The binder covers a mixed surface on an N-acetyltransferase domain-containing protein from Bacilli: several strands, their neighbouring loops and short stretches of helix, with aromatic and charged side chains scattered among them. The binder is a 75-residue minibinder that faces this surface with two helices. Every structure and every effect on binding described here is computed, and none is measured in a laboratory.

Target sequence: MLNFLYEGCIVGTIEYGPASDLINSCTHGKYKNLYEIGTVFVRPDYQGQGIGNLLLNAMIQELQCKGIKEFCMDSGYSNAQKIWRKRFGEPEYFLENYWAEGQHHLIWKIKI

Starting binder sequence: SITFDNLSRSVAAARAKRRSSRAKKSYLARKIRRLQRILRQWLPQIPKDDPQELEFVQQIEDQIAEYRRKYDALQ

Predicted structure:
Amino acid sequence: MLNFLYEGCIVGTIEYGPASDLINSCTHGKYKNLYEIGTVFVRPDYQGQGIGNLLLNAMIQELQCKGIKEFCMDSGYSNAQKIWRKRFGEPEYFLENYWAEGQHHLIWKIKI
Amino acid sequence: SITFDNLSRSVAAARAKRRSSRAKKSYLARKIRRLQRILRQWLPQIPKDDPQELEFVQQIEDQIAEYRRKYDALQ
Repeated sequence: MLNFLYEGCIVGTIEYGPASDLINSCTHGKYKNLYEIGTVFVRPDYQGQGIGNLLLNAMIQELQCKGIKEFCMDSGYSNAQKIWRKRFGEPEYFLENYWAEGQHHLIWKIKI
Repeated sequence: SITFDNLSRSVAAARAKRRSSRAKKSYLARKIRRLQRILRQWLPQIPKDDPQELEFVQQIEDQIAEYRRKYDALQ
């Protein structure tokens, strides 16, 4: 996975891998051959400086270098859902109340 | 009363619920392990007396606890 270092310390991280069992279950296997990009984590004291976007852009470039033309991403967390909607548009899957009343799960497929 | 059709539908529904619960548990377990890894890697690098450090640690621990609650509520 990719880590962002500042003065030798890890301040942010991003990972990718095969689409999760949750994604495959929710998409009825339609995403089974996709990679998924995991949620970006950036230390709170380094947030708001574009590190998350740098990590995501670097990961997308790595996938493109591997010849990957699309990936998936999901979130059950409303703040992340707002960020991903703004960047990638509407999700292909909206799983209403998946976790609890008002706690949805969103899944995107993204061409790169 | 239970018929073959009702029993078959009941078994299929139970299997689907277990598959969904396992997928949710796997997802939650991955999130917990990632947060624990973050704490293990980052905590030694954070100044001990910084109020922001205490808030950061507490935020991660609260998120782990929330994921654990969701995990424990699943079948």

Each round edits the template, meaning the best design so far, and is judged against it. The starting binder is the first template.

## Round 1: Y27V

Is the Y27V variant a stronger binder?

Prediction: No, it is a much weaker one. In the template, Tyr27 on the binder's first helix lies against the target's Leu22, Trp99 and His105. With valine, the binder can no longer be placed reliably. A small, branched side chain probably cannot span the space that the ring fills. The template keeps tyrosine.

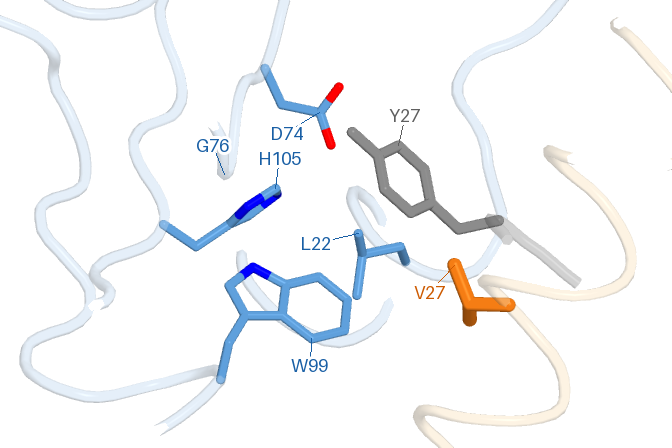
Y27V near the target's Leu22, Trp99 and His105, with the old side chain in gray, the new one in orange and target residues in blue. Throughout, dashed lines are the polar contacts of just the one model drawn; the text counts only contacts that most of the models share.

## Round 2: F56D

Does the F56D variant gain or lose affinity compared with the template?

Prediction: Neither; affinity is about conserved. Phe56, on the binder's second helix, rests against the target's Arg43 and Pro44. Aspartate still touches Pro44 and forms a salt bridge with Arg43, but also meets the like-charged target Asp45. Attraction and repulsion may offset each other, and the edit is not kept.

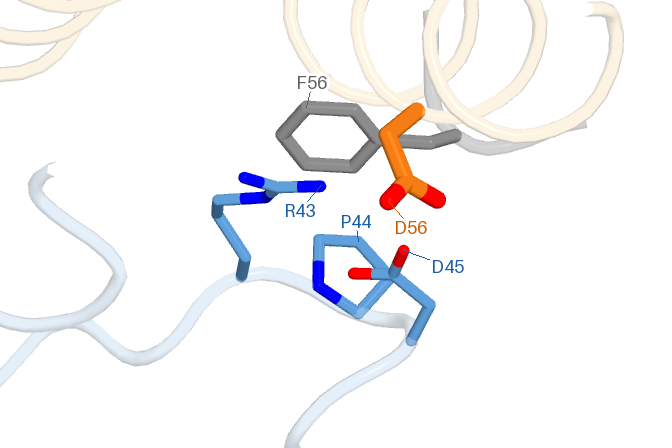
F56D beside the target's Arg43, Pro44 and Asp45.

## Round 3: K24R

Does K24R weaken binding?

Prediction: Yes, it does. Lys24, on the binder's first helix, lies along the target's Tyr98 and Trp99 and hydrogen-bonds to the Tyr98 backbone. Arginine preserves the charge, yet leaves the binder's position uncertain. Its broader, flat tip may fit poorly where lysine's compact amine reaches the backbone. Lysine stays.

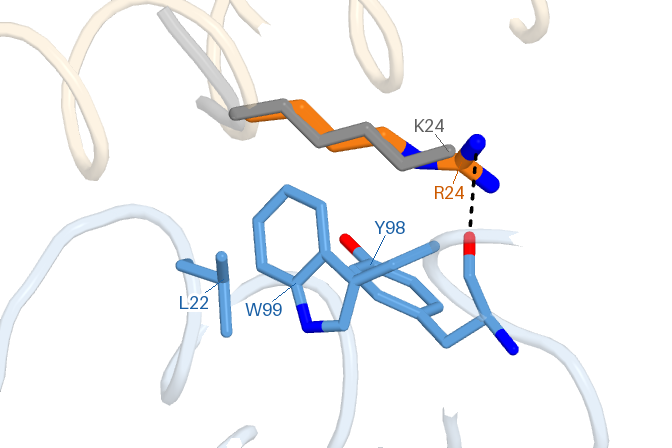
K24R with the target's Leu22, Tyr98 and Trp99.

## Round 4: Y27L and L35Y

Is a variant with Y27L and L35Y expected to keep, gain or lose binding?

Prediction: It is likely to lose binding. The edits replace the binder's Tyr27 ring and enlarge its Leu35, a first-helix residue touching the target's Phe41. No dependable complex emerges. Losing the ring is a plausible cause, given round 1, but the effects cannot be separated. Neither edit is kept.

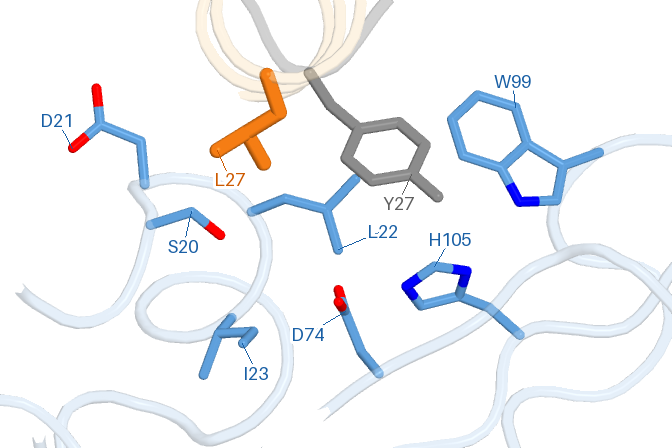
Y27L near the target's Leu22, Trp99 and His105, with the variant laid onto the earlier design's pose.

## Round 5: K24R and Q52V

Is the variant combining K24R and Q52V worse at binding than the template?

Prediction: Yes, it is worse. Gln52, on the binder's second helix, only grazes the target's Asp45, and the variant has no trustworthy placement. K24R alone gives the same kind of result, so this says little about valine. Both edits are dropped.

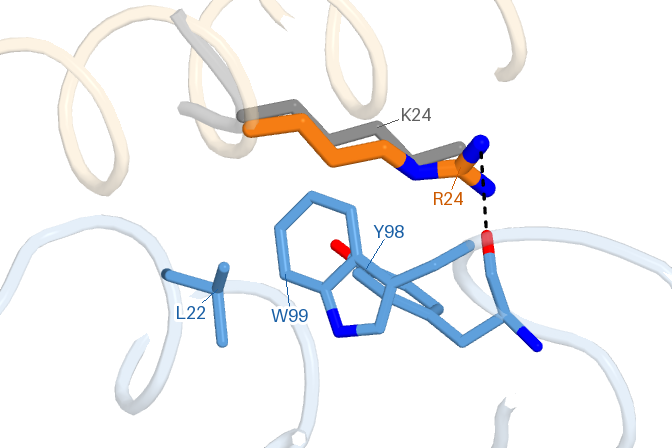
K24R beside the target's Leu22, Tyr98 and Trp99.

## Round 6: I38L

Is the I38L variant a stronger binder?

Prediction: No, it binds about as well. Ile38, on the binder's first helix, leans on the target's Phe41. Leucine holds that contact and adds the target's Thr13, while the binder's Trp42 loses touch with the target's Gly12. Either hydrophobic shape seems to serve, and isoleucine remains.

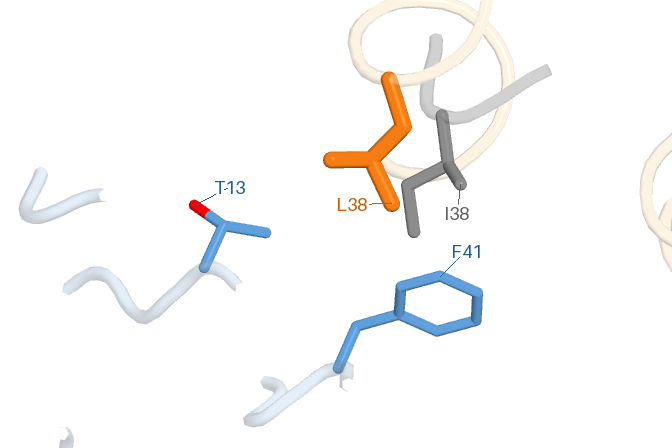
I38L with the target's Thr13 and Phe41.

## Round 7: K24L and F56Y

Do K24L and F56Y together raise or lower affinity relative to the template?

Prediction: They lower it sharply. Leucine lacks the amine that binder Lys24 offers to the target's Tyr98 backbone, while tyrosine adds a hydroxyl to the ring facing the target's Arg43 and Pro44. The binder has no clear placement. Since position 56 tolerates even aspartate, suspicion falls on K24L, though it is not isolated. The template stands.

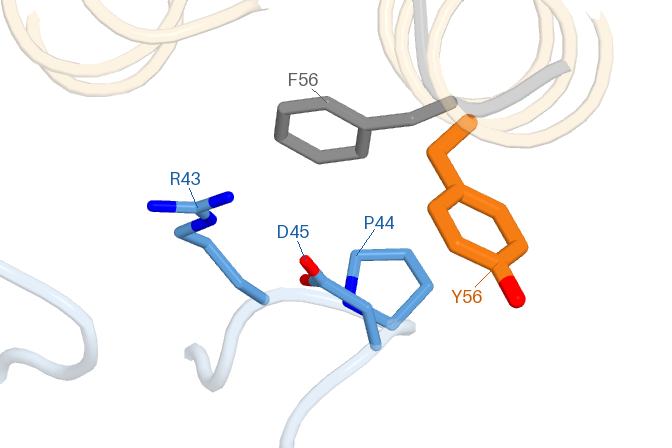
F56Y near the target's Arg43, Pro44 and Asp45, with the variant laid onto the earlier design's pose.

## Round 8: S20G

Does S20G weaken binding?

Prediction: No, binding looks unaffected. Serine and glycine at this first-helix position both merely brush the target's Tyr98. Elsewhere, binder Tyr67 gains a hydrogen bond to target Tyr77, and binder Gln45 loses contact with target Cys9. The serine side chain appears to contribute little, and the edit is not adopted.

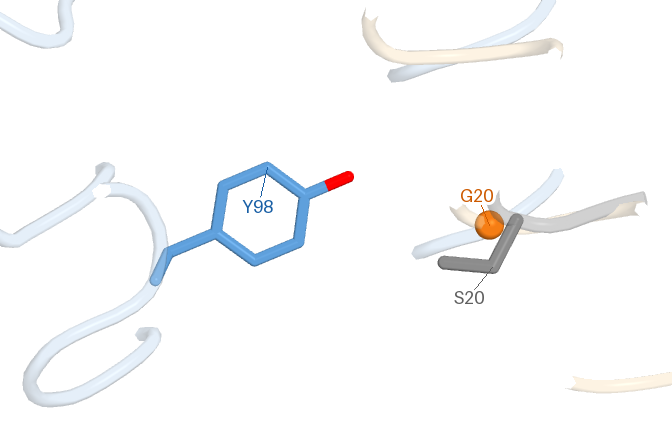
S20G next to the target's Tyr98.

## Round 9: Y27I

Should the Y27I variant keep, gain or lose binding?

Prediction: It is likely to lose a great deal. As with valine, the model cannot settle where the binder sits. Isoleucine is hydrophobic, but presumably lacks the reach and flat face that let Tyr27 meet the target's Leu22, Trp99 and His105 together. Tyrosine is retained.

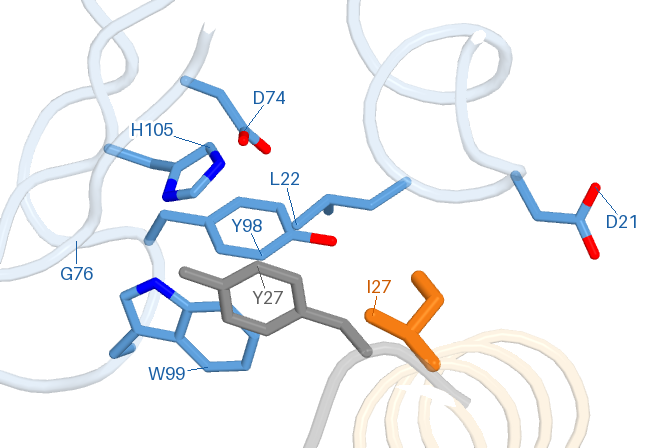
Y27I among the target's Leu22, Tyr98, Trp99 and His105.

## Round 10: K24E

Is the K24E variant worse at binding than the template?

Prediction: Yes, it is worse. Glutamate shortens the side chain, reverses its charge and cannot donate a hydrogen bond to the target's Tyr98 backbone. The complex becomes uncertain. Since arginine also fares poorly, the site probably calls for lysine's shape as well as its chemistry. The edit is discarded.

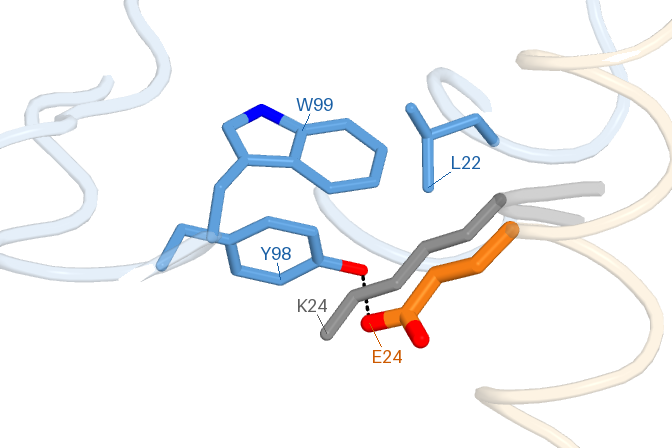
K24E with the target's Leu22, Tyr98 and Trp99.

## Round 11: K70M

Is the K70M variant a stronger binder?

Prediction: Yes, stronger. Lys70, on the binder's second helix, hydrogen-bonds to the target's Gln103. Methionine gives up that bond and settles against the target's Trp99. Covering an aromatic ring with a flexible, nonpolar chain is probably worth more than a polar bond that competes with water. K70M enters the template.

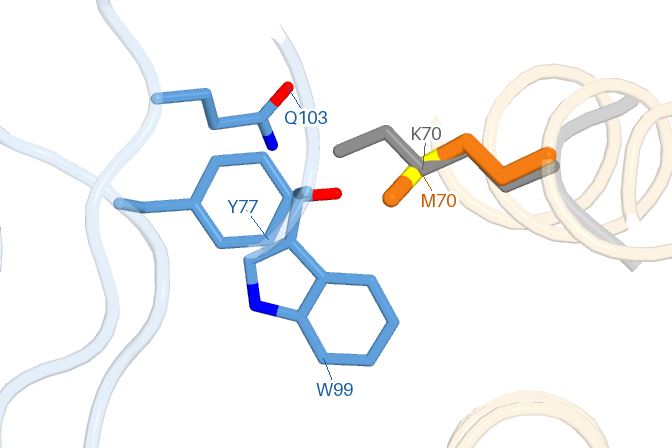
K70M near the target's Tyr77, Trp99 and Gln103.

## Round 12: Q63R

Does the Q63R variant gain or lose affinity against the new template?

Prediction: Neither; affinity is roughly unchanged. Gln63, on the binder's second helix, hydrogen-bonds to the target's Tyr77, whereas arginine lies against that residue without the bond. The trade looks even, and glutamine stays.

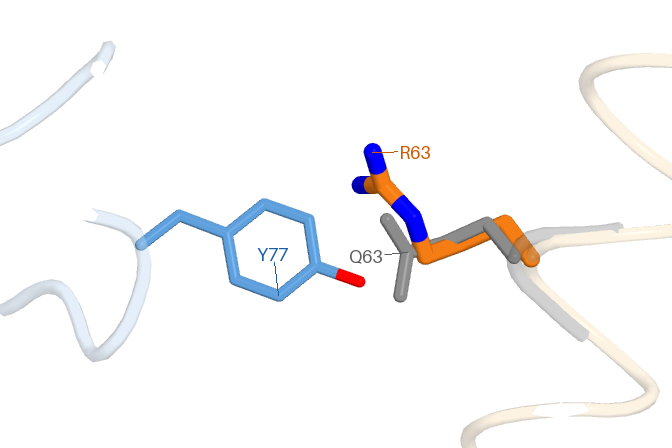
Q63R beside the target's Tyr77.

## Round 13: A23F

Does A23F weaken binding?

Prediction: No, binding appears much the same. Ala23, on the binder's first helix, touches the target's Leu22. Phenylalanine meets the target's Asp21 and Ser25 instead, polar partners that probably offer a large nonpolar ring little reward. The edit is not carried forward.

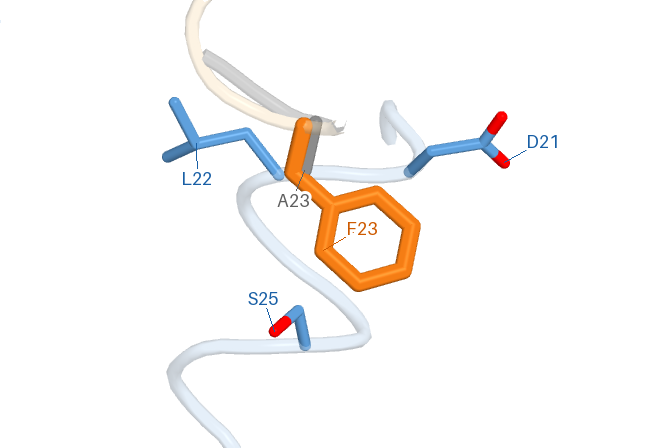
A23F with the target's Asp21, Leu22 and Ser25.

## Round 14: E53D and M70F

Is a variant with E53D and M70F expected to keep, gain or lose binding?

Prediction: It is likely to lose binding. On the binder's second helix, Glu53 forms a salt bridge with the target's Arg43, but the shorter aspartate holds no lasting contact. The rigid Phe70 loses methionine's contact with the target's Trp99 and only skims its Gln103. Either loss could be responsible, and neither edit is kept.

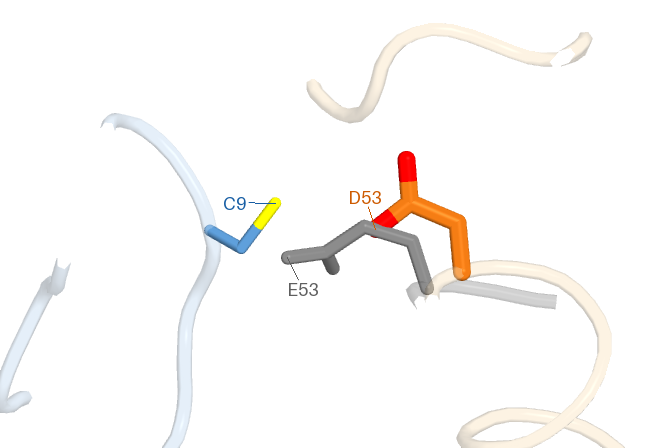
E53D and the target's Cys9, with the old binder laid onto the new pose.

## Round 15: Y27Q and Q45N

Is the variant carrying Y27Q and Q45N worse at binding than the template?

Prediction: Yes, far worse. No reliable placement is found. Glutamine removes the binder's Tyr27 ring, while asparagine shortens Gln45, a first-helix residue that touches the target's Cys9 and hydrogen-bonds to its Ile10 backbone. The missing ring could explain this, but Q45N's share is unknown. The template is unchanged.

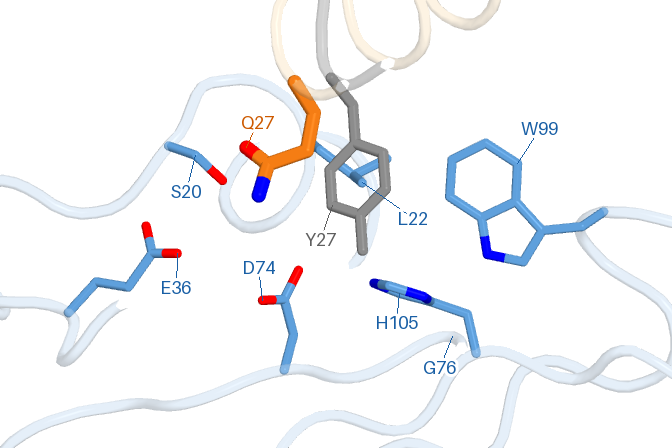
Y27Q near the target's Leu22, Glu36, Trp99 and His105.

## Round 16: E66F

Is the E66F variant a stronger binder?

Prediction: Yes, stronger. Glu66, on the binder's second helix, has no persistent partner, whereas phenylalanine nestles against the target's Gly76, Tyr77 and Gln103. The ring probably fills unused space, helped by glycine's lack of a side chain.

Other contacts shift too. The binder's Ile46, Glu55 and Gln59 now engage the target's Arg43, Pro44 and Gln47 respectively. Binder Leu35 leaves target Phe41, and binder Glu53 loses its salt bridge to Arg43. E66F joins K70M in the template.

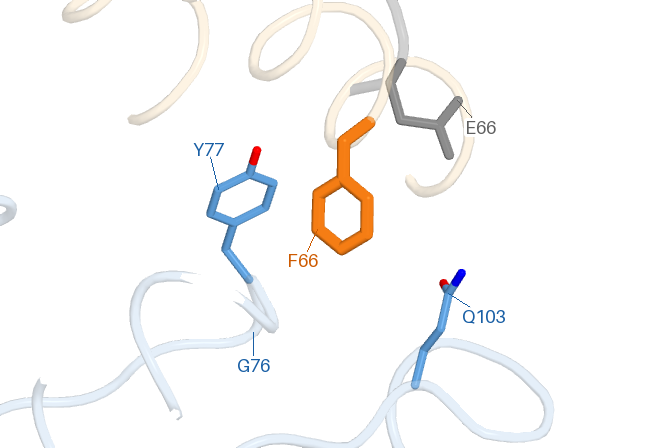
E66F with the target's Gly76, Tyr77 and Gln103.

## Round 17: Q45R

Does the Q45R variant gain or lose affinity compared with the template?

Prediction: It loses affinity. Arginine makes only glancing contact with the target's Cys9 and Ile10, and glutamine's backbone hydrogen bond disappears. Binder Ile46 also parts from target Arg43. Glutamine's length and amide seem better matched to this strand, so it stays.

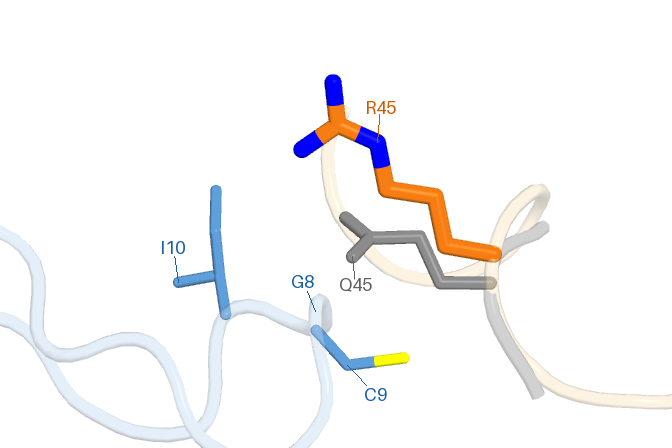
Q45R beside the target's Gly8, Cys9 and Ile10.

## Round 18: A23I and R34K

Do A23I and R34K together weaken binding?

Prediction: No, they strengthen it. On the binder's first helix, Ile23 keeps alanine's contact with the target's Leu22 and adds its Asp21. Lys34 preserves arginine's salt bridge to the target's Glu15, and also touches and hydrogen-bonds to its Thr39. Binder Arg30 loses a salt bridge to target Glu36. Closer packing and the new hydrogen bond may both help, but neither edit can be credited alone. Both enter the template.

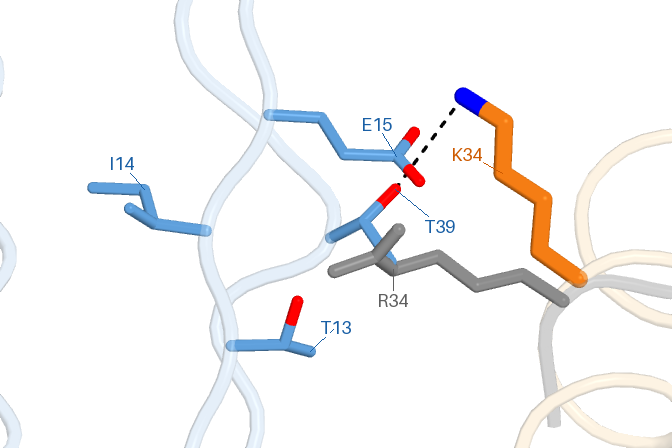
R34K with the target's Thr13, Glu15 and Thr39.

## Round 19: Q52M

Is the Q52M variant expected to keep, gain or lose binding?

Prediction: It is likely to keep it. Binder Gln52 now rests against the target's Asp45, and methionine extends that contact to Pro44. The added contact brings no clear benefit, for reasons the structure leaves open. Glutamine remains.

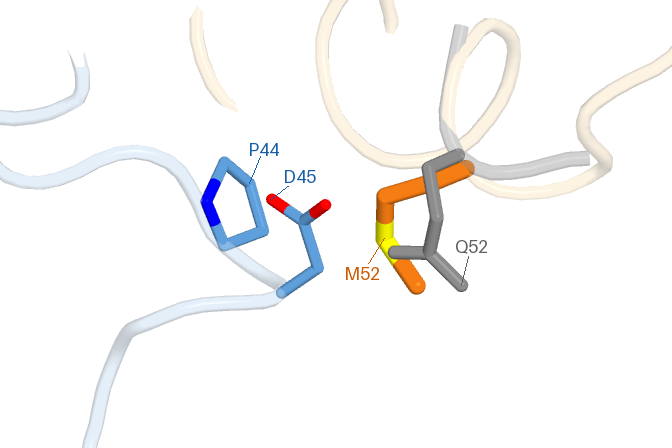
Q52M next to the target's Pro44 and Asp45.

## The resulting design

The best design comes from round 18 and carries A23I, R34K, E66F and K70M. It is predicted to bind far better than the starting binder, and its interface is modelled with confidence.

Final binder sequence: SITFDNLSRSVAAARAKRRSSRIKKSYLARKIRKLQRILRQWLPQIPKDDPQELEFVQQIEDQIAFYRRMYDALQ

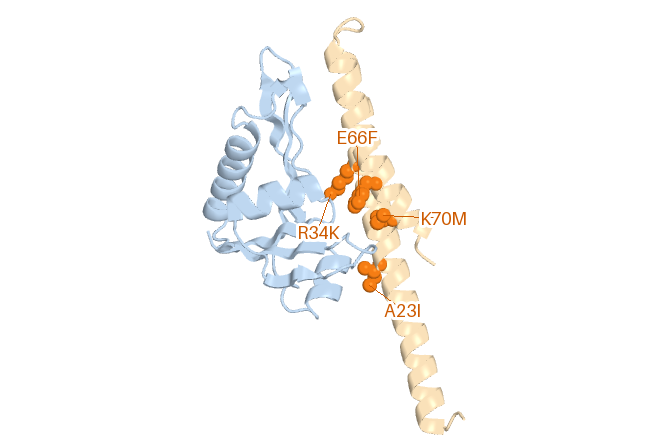
The whole final complex, with the target in pale blue, the binder in pale orange and side chains that differ from the start as orange spheres.

## What this target wants

The predictions favor a binder that surrounds the target's Trp99. On the binder, that means tyrosine at 27, lysine at 24 reaching the target's Tyr98 backbone, and flexible, nonpolar methionine at 70, with Leu28 alongside. Nearby, they favor phenylalanine at binder position 66, against the target's Gly76 and Tyr77.

Along the target's strands, the models favor glutamine at binder position 45 for its backbone hydrogen bond, and accept isoleucine or leucine at 38 against target Phe41. Binder Trp42 covers much of this region, although no edit tests it. Lysine at 34, facing target Glu15 and Thr39, and isoleucine at 23, facing target Leu22, are favored as a pair. Binder positions 20, 52, 56 and 63 each tolerate a substitution with no predicted gain.

The changes to avoid, by these predictions, are replacing binder Tyr27 with a smaller, nonaromatic side chain, exchanging Lys24 even for arginine, putting arginine at 45, and combining aspartate at 53 with phenylalanine at 70.